Interviewer: The target is an ABM domain-containing protein from Streptomyces: MSVHSFRAKIKPAKIAEMEEAGDKMFAAIAAARPEGVRYAWTKLEDGETYVFLVEFENDDNTPLLAVPAFKEVMATLKSEWIAEPLVVERLTPIGSYKLF

The starting binder is an antibody Fv: VH: EVQLVQSGAEVKKPGASVKVSCKASGYTFRDYDMHWVRQAPGQGLEWIGYIDLLFRLKTYRRKFQGRVTMTADTSTSTVYMELSSLRSEDTAVYYCARANESPGEPLGLDYWGQGTLVTVSS VL: DVQVTQSPSSLSASVGDRVTITCRSSQSVVNSNGKNLLSWYLHKPGKAPQLLIYEASNRFSGVPDRFSGSGSGTDFTLTISSLQPEDFATYYCQQYEKNPWTFGQGTKVEIK

Where does it sit?

Designer: Mostly against the target's helices. Binder residues carry H: or L: for the heavy or light chain, target residues have no prefix, and numbering is sequential along each chain. CDR-H2 covers a hydrophobic patch that includes Phe6, Leu65, Phe70, Met74 and Leu86, with Asp60 and Lys78 at its edges. CDR-H3 and the light chain meet the region around Lys71 and Glu72. All the structures, and every change's effect on binding, are computed rather than measured.

Interviewer: The first trial is L:E97Y, in CDR-L3, where the glutamate lies near the like-charged Glu72. What is the verdict: tighter, looser or the same binding?

Designer: Looser than the start, by prediction. The variant has no reliable placement on the target. Removing a repulsion would normally help, so the contacts don't explain this result.

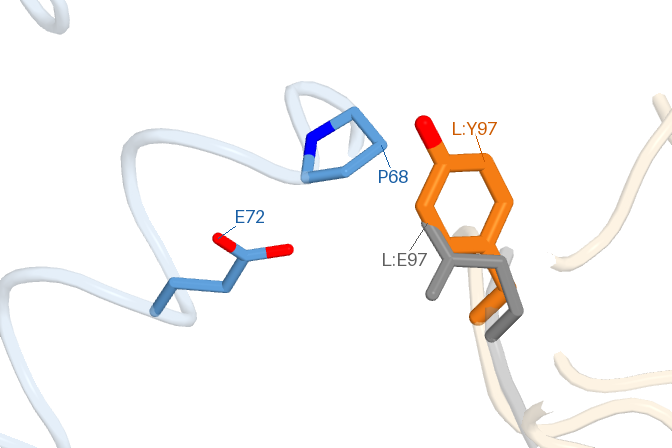
L:E97Y near Pro68 and Glu72, with the old side chain gray, the new one orange and target residues blue. Each close-up shows one of several predicted models, with close polar atoms joined by dashes; the text follows the consensus of the predictions, so the two can differ.

Interviewer: H:D52E lengthens a CDR-H2 acid that forms a salt bridge with Lys78. Does the variant retain, exceed or fall short of the starting binding?

Designer: It is predicted to retain it, and the start remains the current lead. Glutamate makes the same bridge, though H:Phe55 loses contact with Leu77. The flexible lysine can probably accommodate either length.

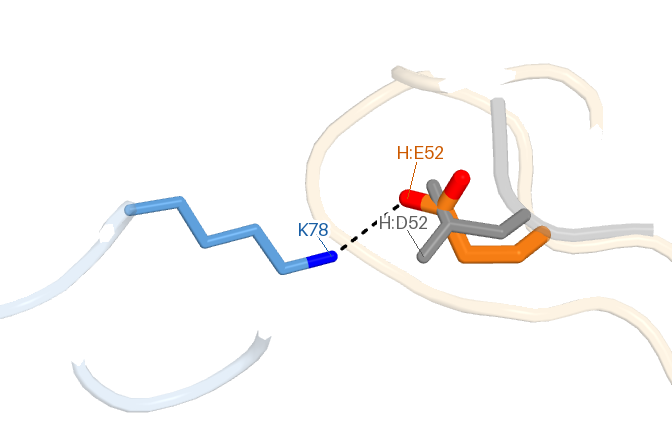
H:D52E beside the target's Lys78.

Interviewer: In H:L57F + H:S102P, the CDR-H2 leucine rests against Phe56, Thr62, Leu65 and Phe70, while the CDR-H3 serine has no lasting contact. Does the pair give better affinity?

Designer: No, far poorer predicted affinity, with no dependable pose. A larger ring could crowd the patch, or proline could distort its loop, but this trial cannot separate them.

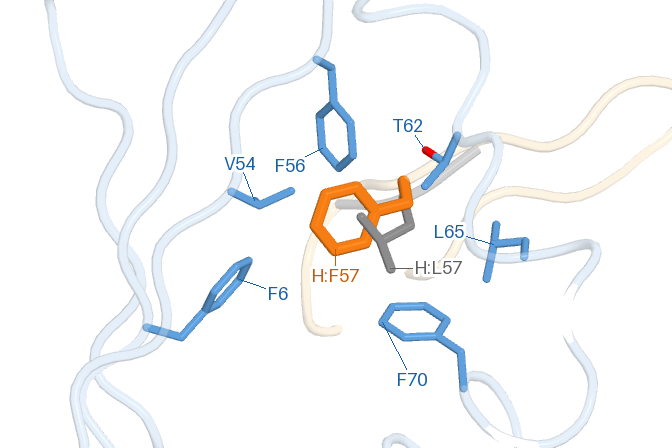
H:L57F overlaid on the lead's pose, among Phe56, Thr62, Leu65 and Phe70.

Interviewer: Next is H:K58Y + H:P103L. The CDR-H2 lysine pairs with Asp60 and makes backbone hydrogen bonds with Thr62, and the CDR-H3 proline lies against Ala75 and Thr76. Tighter, looser or the same?

Designer: Far looser in the prediction, and no clear arrangement emerges. Losing a charge pair and losing a rigid ring against the helix are both plausible costs.

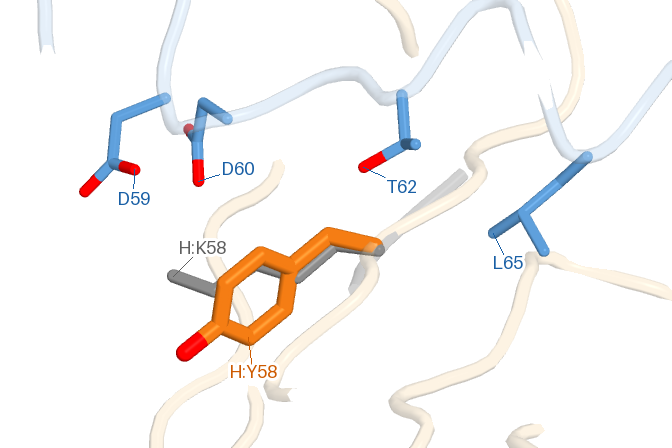
H:K58Y overlaid on the lead's pose, near Asp60, Thr62 and Leu65.

Interviewer: H:F55I + H:E101H replaces a CDR-H2 ring touching Phe6, Met74, Leu77 and Leu86, and a CDR-H3 acid paired with Lys71. Does it match, exceed or fall short of the lead?

Designer: Its computed binding falls far short, and its contacts are uncertain. Isoleucine may fill the patch less well, and histidine cannot supply the negative charge. Either could matter.

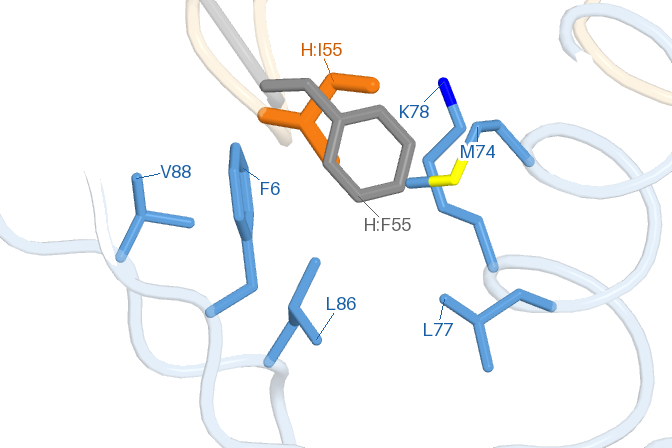
H:F55I among Phe6, Met74, Leu77 and Leu86.

Interviewer: H:F55E changes only that ring, with the same four neighbours. Does it improve affinity?

Designer: No, the expected affinity is far poorer, with no trustworthy pose. Here the position is isolated. A carboxylate is costly to bury among nonpolar side chains, and it probably replaces little of the ring's packing.

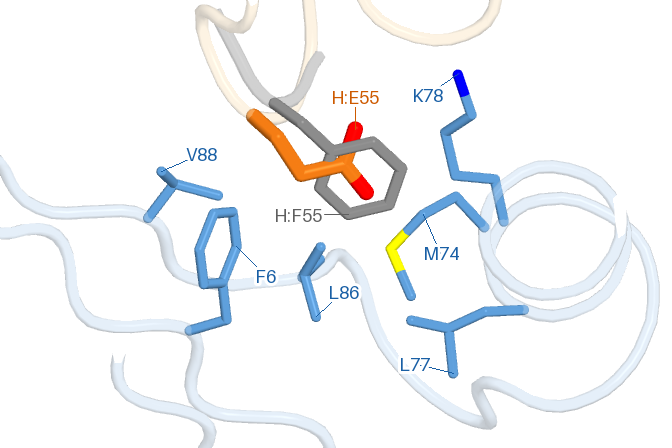
H:F55E among Phe6, Met74, Leu77 and Leu86.

Interviewer: H:E101D + H:P103I alters both the Lys71 partner and the proline on Ala75 and Thr76. Your verdict?

Designer: About the same predicted binding, so neither is kept. H:Asp101 only grazes Ala75, without the salt bridge, and H:Ile103 leans on Glu72. This part of CDR-H3 seems able to trade contacts at little net cost.

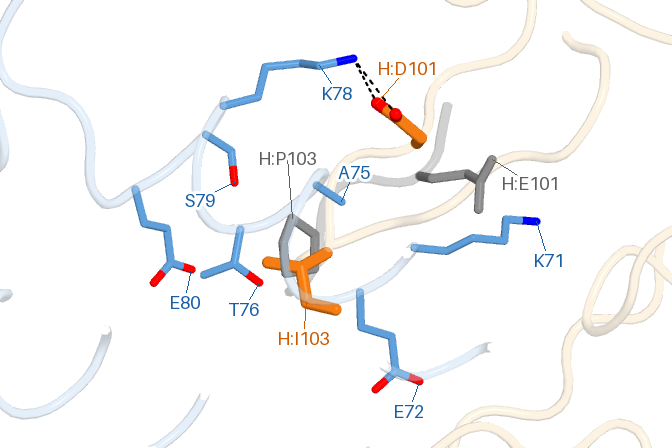
H:E101D + H:P103I near Lys71, Glu72, Ala75 and Thr76.

Interviewer: In H:Y50Q + H:F55I, the CDR-H2 tyrosine touches Leu65 and the phenylalanine covers the patch around Met74. Is the lead's binding retained, exceeded or missed?

Designer: Missed by a wide margin, as modelled, and the binder cannot be placed with confidence. Both variants containing H:F55I fare badly, which casts suspicion on it, although neither tests it alone.

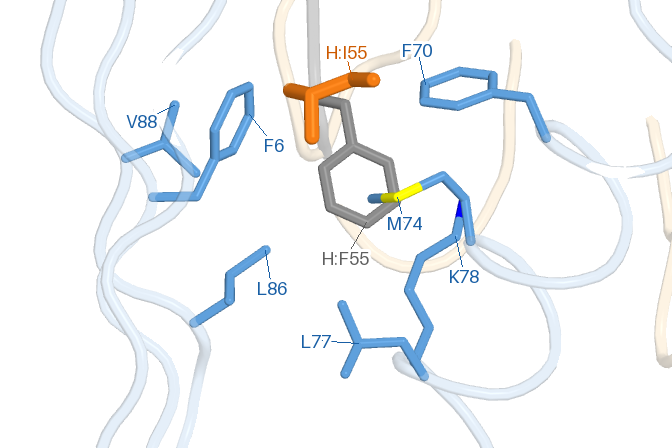
H:F55I with Phe6, Phe70, Met74, Leu77 and Leu86.

Interviewer: H:Y32L + H:E101D changes a CDR-H1 tyrosine with no persistent target contact and shortens the acid bridging to Lys71. Is affinity better?

Designer: Yes, predicted affinity is better, and this becomes the current lead. H:Leu32 has no stable contact either, H:Asp101 brushes Ala75 and Lys78, and H:Arg56 gains contact with His4. These contacts explain little. The loops may settle more favorably, but neither change can take the credit alone.

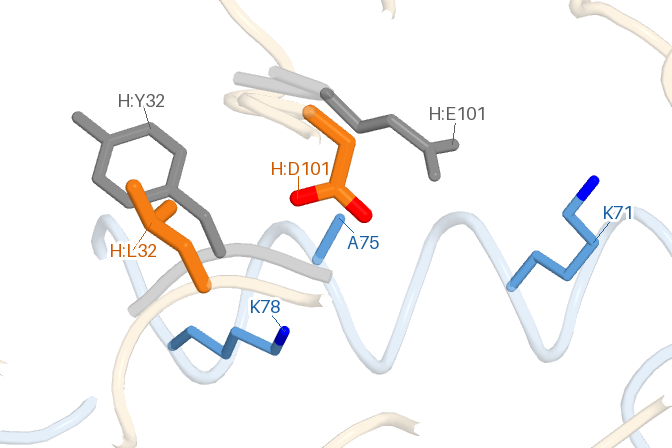
H:Y32L + H:E101D with Lys71, Ala75 and Lys78.

Interviewer: On that new lead, H:T59P replaces a CDR-H2 threonine resting on Leu65. Tighter, looser or unchanged?

Designer: Far looser by computation, with no convincing pose. Proline restricts the backbone and removes its amide hydrogen, which may disturb the neighbouring H:Lys58 where it bonds to Thr62.

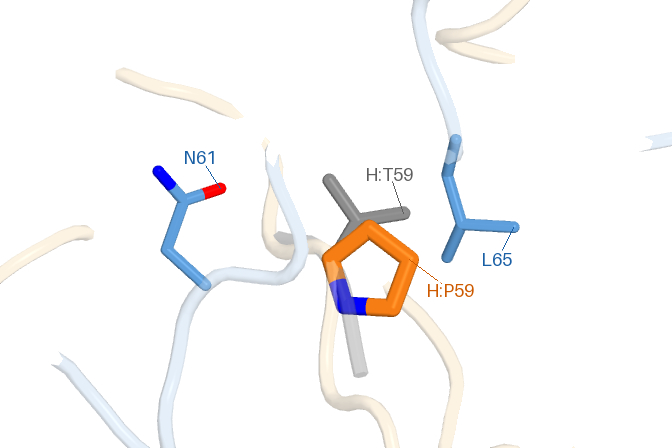
H:T59P overlaid on the lead's pose, beside Asn61 and Leu65.

Interviewer: H:Y50L replaces the tyrosine that also touches Leu65. Does it keep, surpass or fall short of the lead's binding?

Designer: It is expected to fall short. Leucine hardly reaches Leu65. H:Leu57 gains Met74, but H:Arg56 loses His4 and H:Gln65 loses a hydrogen bond to the Asp60 backbone. The short, branched side chain may fit this space poorly.

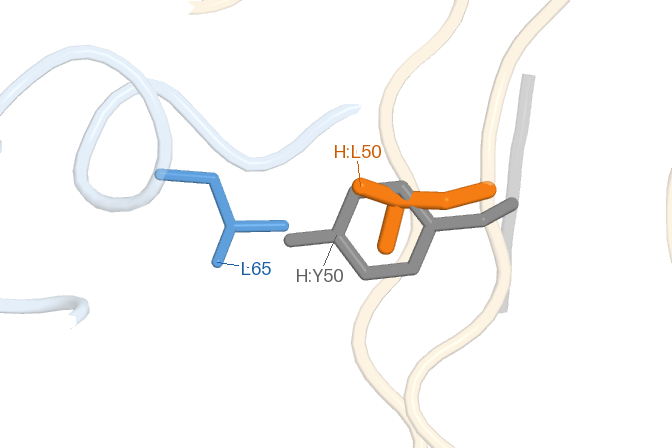
H:Y50L beside the target's Leu65.

Interviewer: Now H:L57F comes alone, where leucine meets Phe56, Thr62, Leu65 and Phe70. Does it give better affinity than the current lead?

Designer: No, about equal predicted affinity, so leucine stays. The ring keeps those neighbours and adds Phe6 and Met74, while H:Arg56 loses His4. Apparently there is room for it but no net reward. That points to H:S102P, or the combination, in the earlier paired trial, though the lead has since changed.

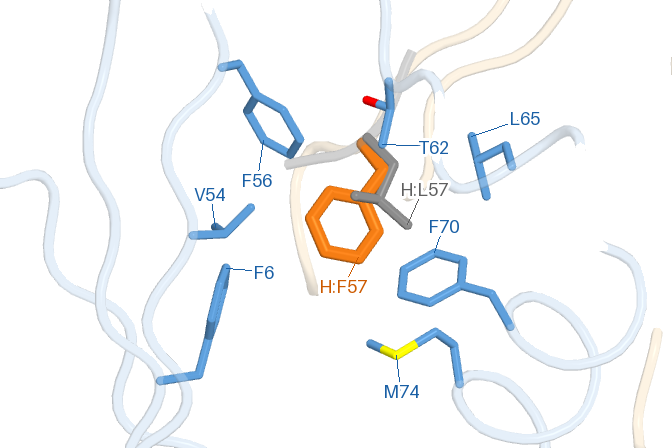
H:L57F among Phe6, Phe56, Thr62, Leu65, Phe70 and Met74.

Interviewer: Consider H:L54Y + L:E97Y. The CDR-H2 leucine lies against Lys78 and Leu86, and in this lead the glutamate just brushes Lys71. What is the verdict?

Designer: Tighter, as predicted, and both changes are carried forward. H:Tyr54 keeps the packing and adds a hydrogen bond to the Leu86 backbone, while L:Tyr97 and L:Lys98 settle against Pro68. Lys78 exchanges its salt bridges with H:Asp33 and H:Asp52 for a hydrogen bond to the H:Asp31 backbone, and the His4 contact goes. Since L:E97Y alone was unfavorable on the start, H:Tyr54 is the likelier contributor, but this trial doesn't isolate it.

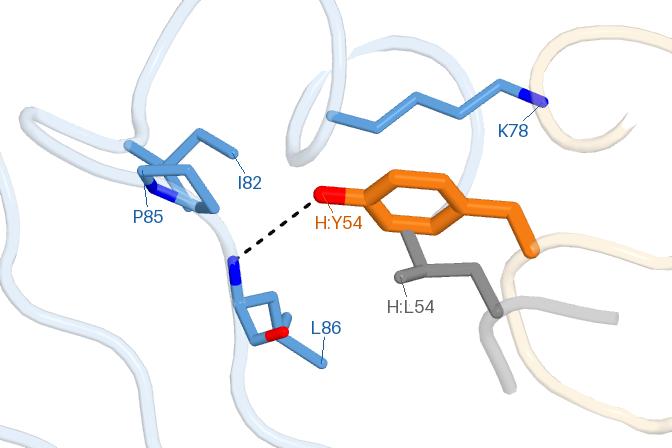
H:L54Y with Lys78, Ile82, Pro85 and Leu86.

Interviewer: H:Y50M returns to the tyrosine on Leu65. Does this variant retain, exceed or fall short of the new lead's binding?

Designer: It exceeds it in the prediction and becomes the current lead. Methionine touches Leu65 and Lys71 only lightly, L:Ser32 gains a backbone hydrogen bond to Glu72, and H:Leu57 leaves Leu65. Leucine at H:50 also made little contact, so the difference may lie in methionine's flexible, unbranched chain letting the surrounding residues settle.

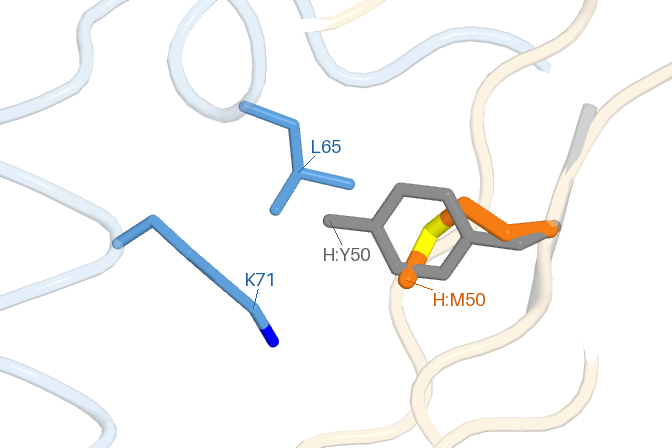
H:Y50M near Leu65 and Lys71.

Interviewer: In H:F55L + H:T59P, the ring now touches Phe6, Met74, Leu77, Lys78 and Leu86, and the threonine meets Leu65 and hydrogen-bonds to Asn61. Does affinity improve?

Designer: No, computed affinity is far poorer, and the pose is unresolved. H:T59P was already very unfavorable alone and could account for this, so we learn little about leucine at H:55.

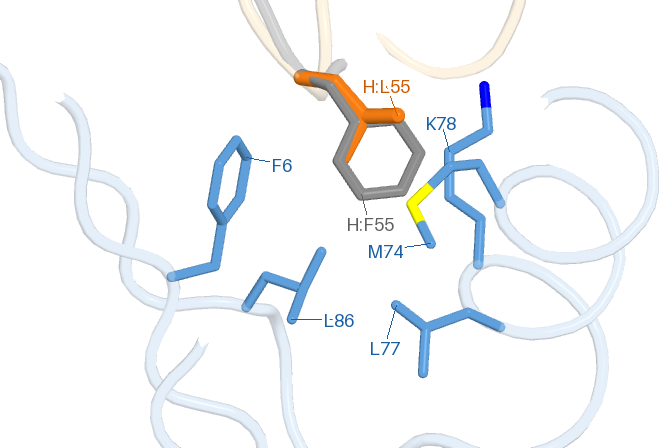
H:F55L among Phe6, Met74, Leu77, Lys78 and Leu86.

Interviewer: H:Y54E replaces the tyrosine that lies against Lys78 and Leu86 and bonds to the latter's backbone. Tighter, looser or the same?

Designer: Far looser, by prediction. Yet glutamate keeps those contacts, Lys78 regains both salt bridges while losing H:Asp31, and H:Tyr60 adds a backbone hydrogen bond to Asn61. The contacts alone don't explain the drop. Partly burying another acid near H:Asp52 may be costly, and glutamate offers less nonpolar surface than a ring.

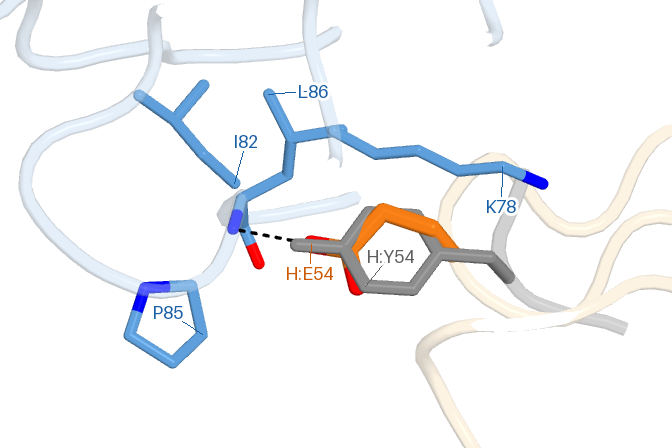
H:Y54E with Lys78, Ile82, Pro85 and Leu86.

Interviewer: H:M50Y + H:Y54H restores tyrosine where methionine grazes Leu65 and Lys71, and swaps the ring on Lys78 and Leu86. Does it match, exceed or fall short of the lead?

Designer: Its modelled binding falls far short. H:Tyr50 rests on Leu65 again, and H:His54 keeps the packing without the backbone hydrogen bond. Lys78 again trades H:Asp31 for its salt bridges, and H:Asp101 loses the bridge it makes to Lys71 in the lead. Undoing H:Y50M probably costs something, and histidine's shorter reach may add to that.

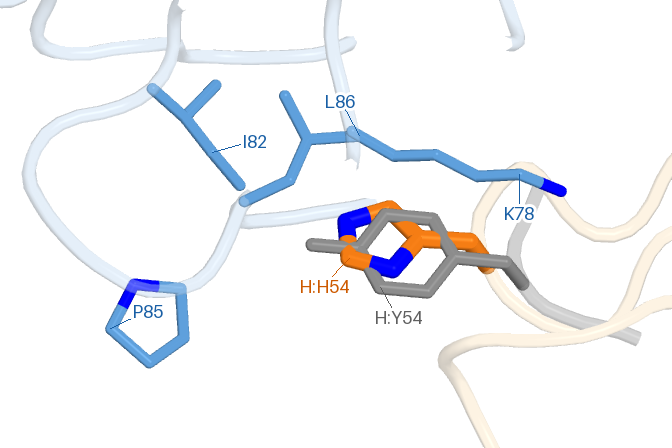
H:Y54H with Lys78, Ile82, Pro85 and Leu86.

Interviewer: Which design is best overall?

Designer: The one carrying H:Y32L + H:Y50M + H:L54Y + H:E101D + L:E97Y. It is predicted to bind far better than the start, with a confidently modelled interface: VH: EVQLVQSGAEVKKPGASVKVSCKASGYTFRDLDMHWVRQAPGQGLEWIGMIDLYFRLKTYRRKFQGRVTMTADTSTSTVYMELSSLRSEDTAVYYCARANDSPGEPLGLDYWGQGTLVTVSS VL: DVQVTQSPSSLSASVGDRVTITCRSSQSVVNSNGKNLLSWYLHKPGKAPQLLIYEASNRFSGVPDRFSGSGSGTDFTLTISSLQPEDFATYYCQQYYKNPWTFGQGTKVEIK

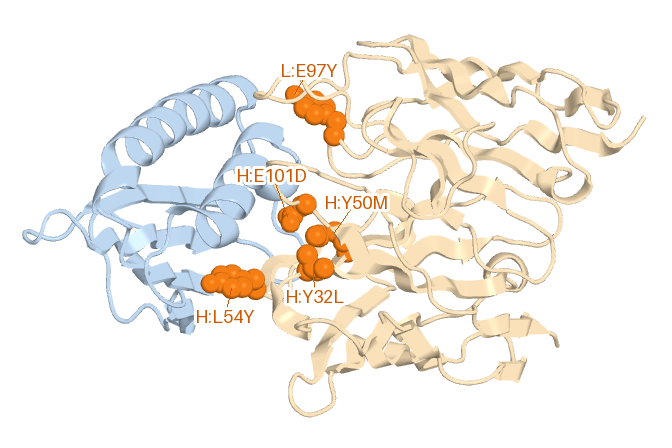
The whole final complex, with the target pale blue, the binder pale orange and side chains that differ from the start as orange spheres.

Interviewer: So what does this target want from a binder?

Designer: The predictions favor an interface carried by CDR-H2. They favor phenylalanine at H:55 on the patch around Phe6 and Met74, and tyrosine at H:54, which combines packing with a bond to the Leu86 backbone. H:57 accepts leucine or phenylalanine, while at H:50 methionine is preferred to tyrosine, and tyrosine to leucine.

Around that core, the best design holds the Asp60 to Thr62 loop with H:Lys58 and H:Thr59, and pairs Lys71 with the acids H:Asp33 and H:Asp101. H:Pro103 lies on Ala75 and Thr76, L:Ser32 bonds to Glu72, and L:Tyr97 covers Pro68, though that tyrosine shows no benefit alone.

The predictions argue against acids at H:54 or H:55 and proline at H:59. Paired changes also cast doubt, less firmly, on isoleucine at H:55 and proline at H:102. Extra contacts or salt bridges do not by themselves bring tighter predicted binding, so each side chain should first suit the shape and polarity of the surface it covers.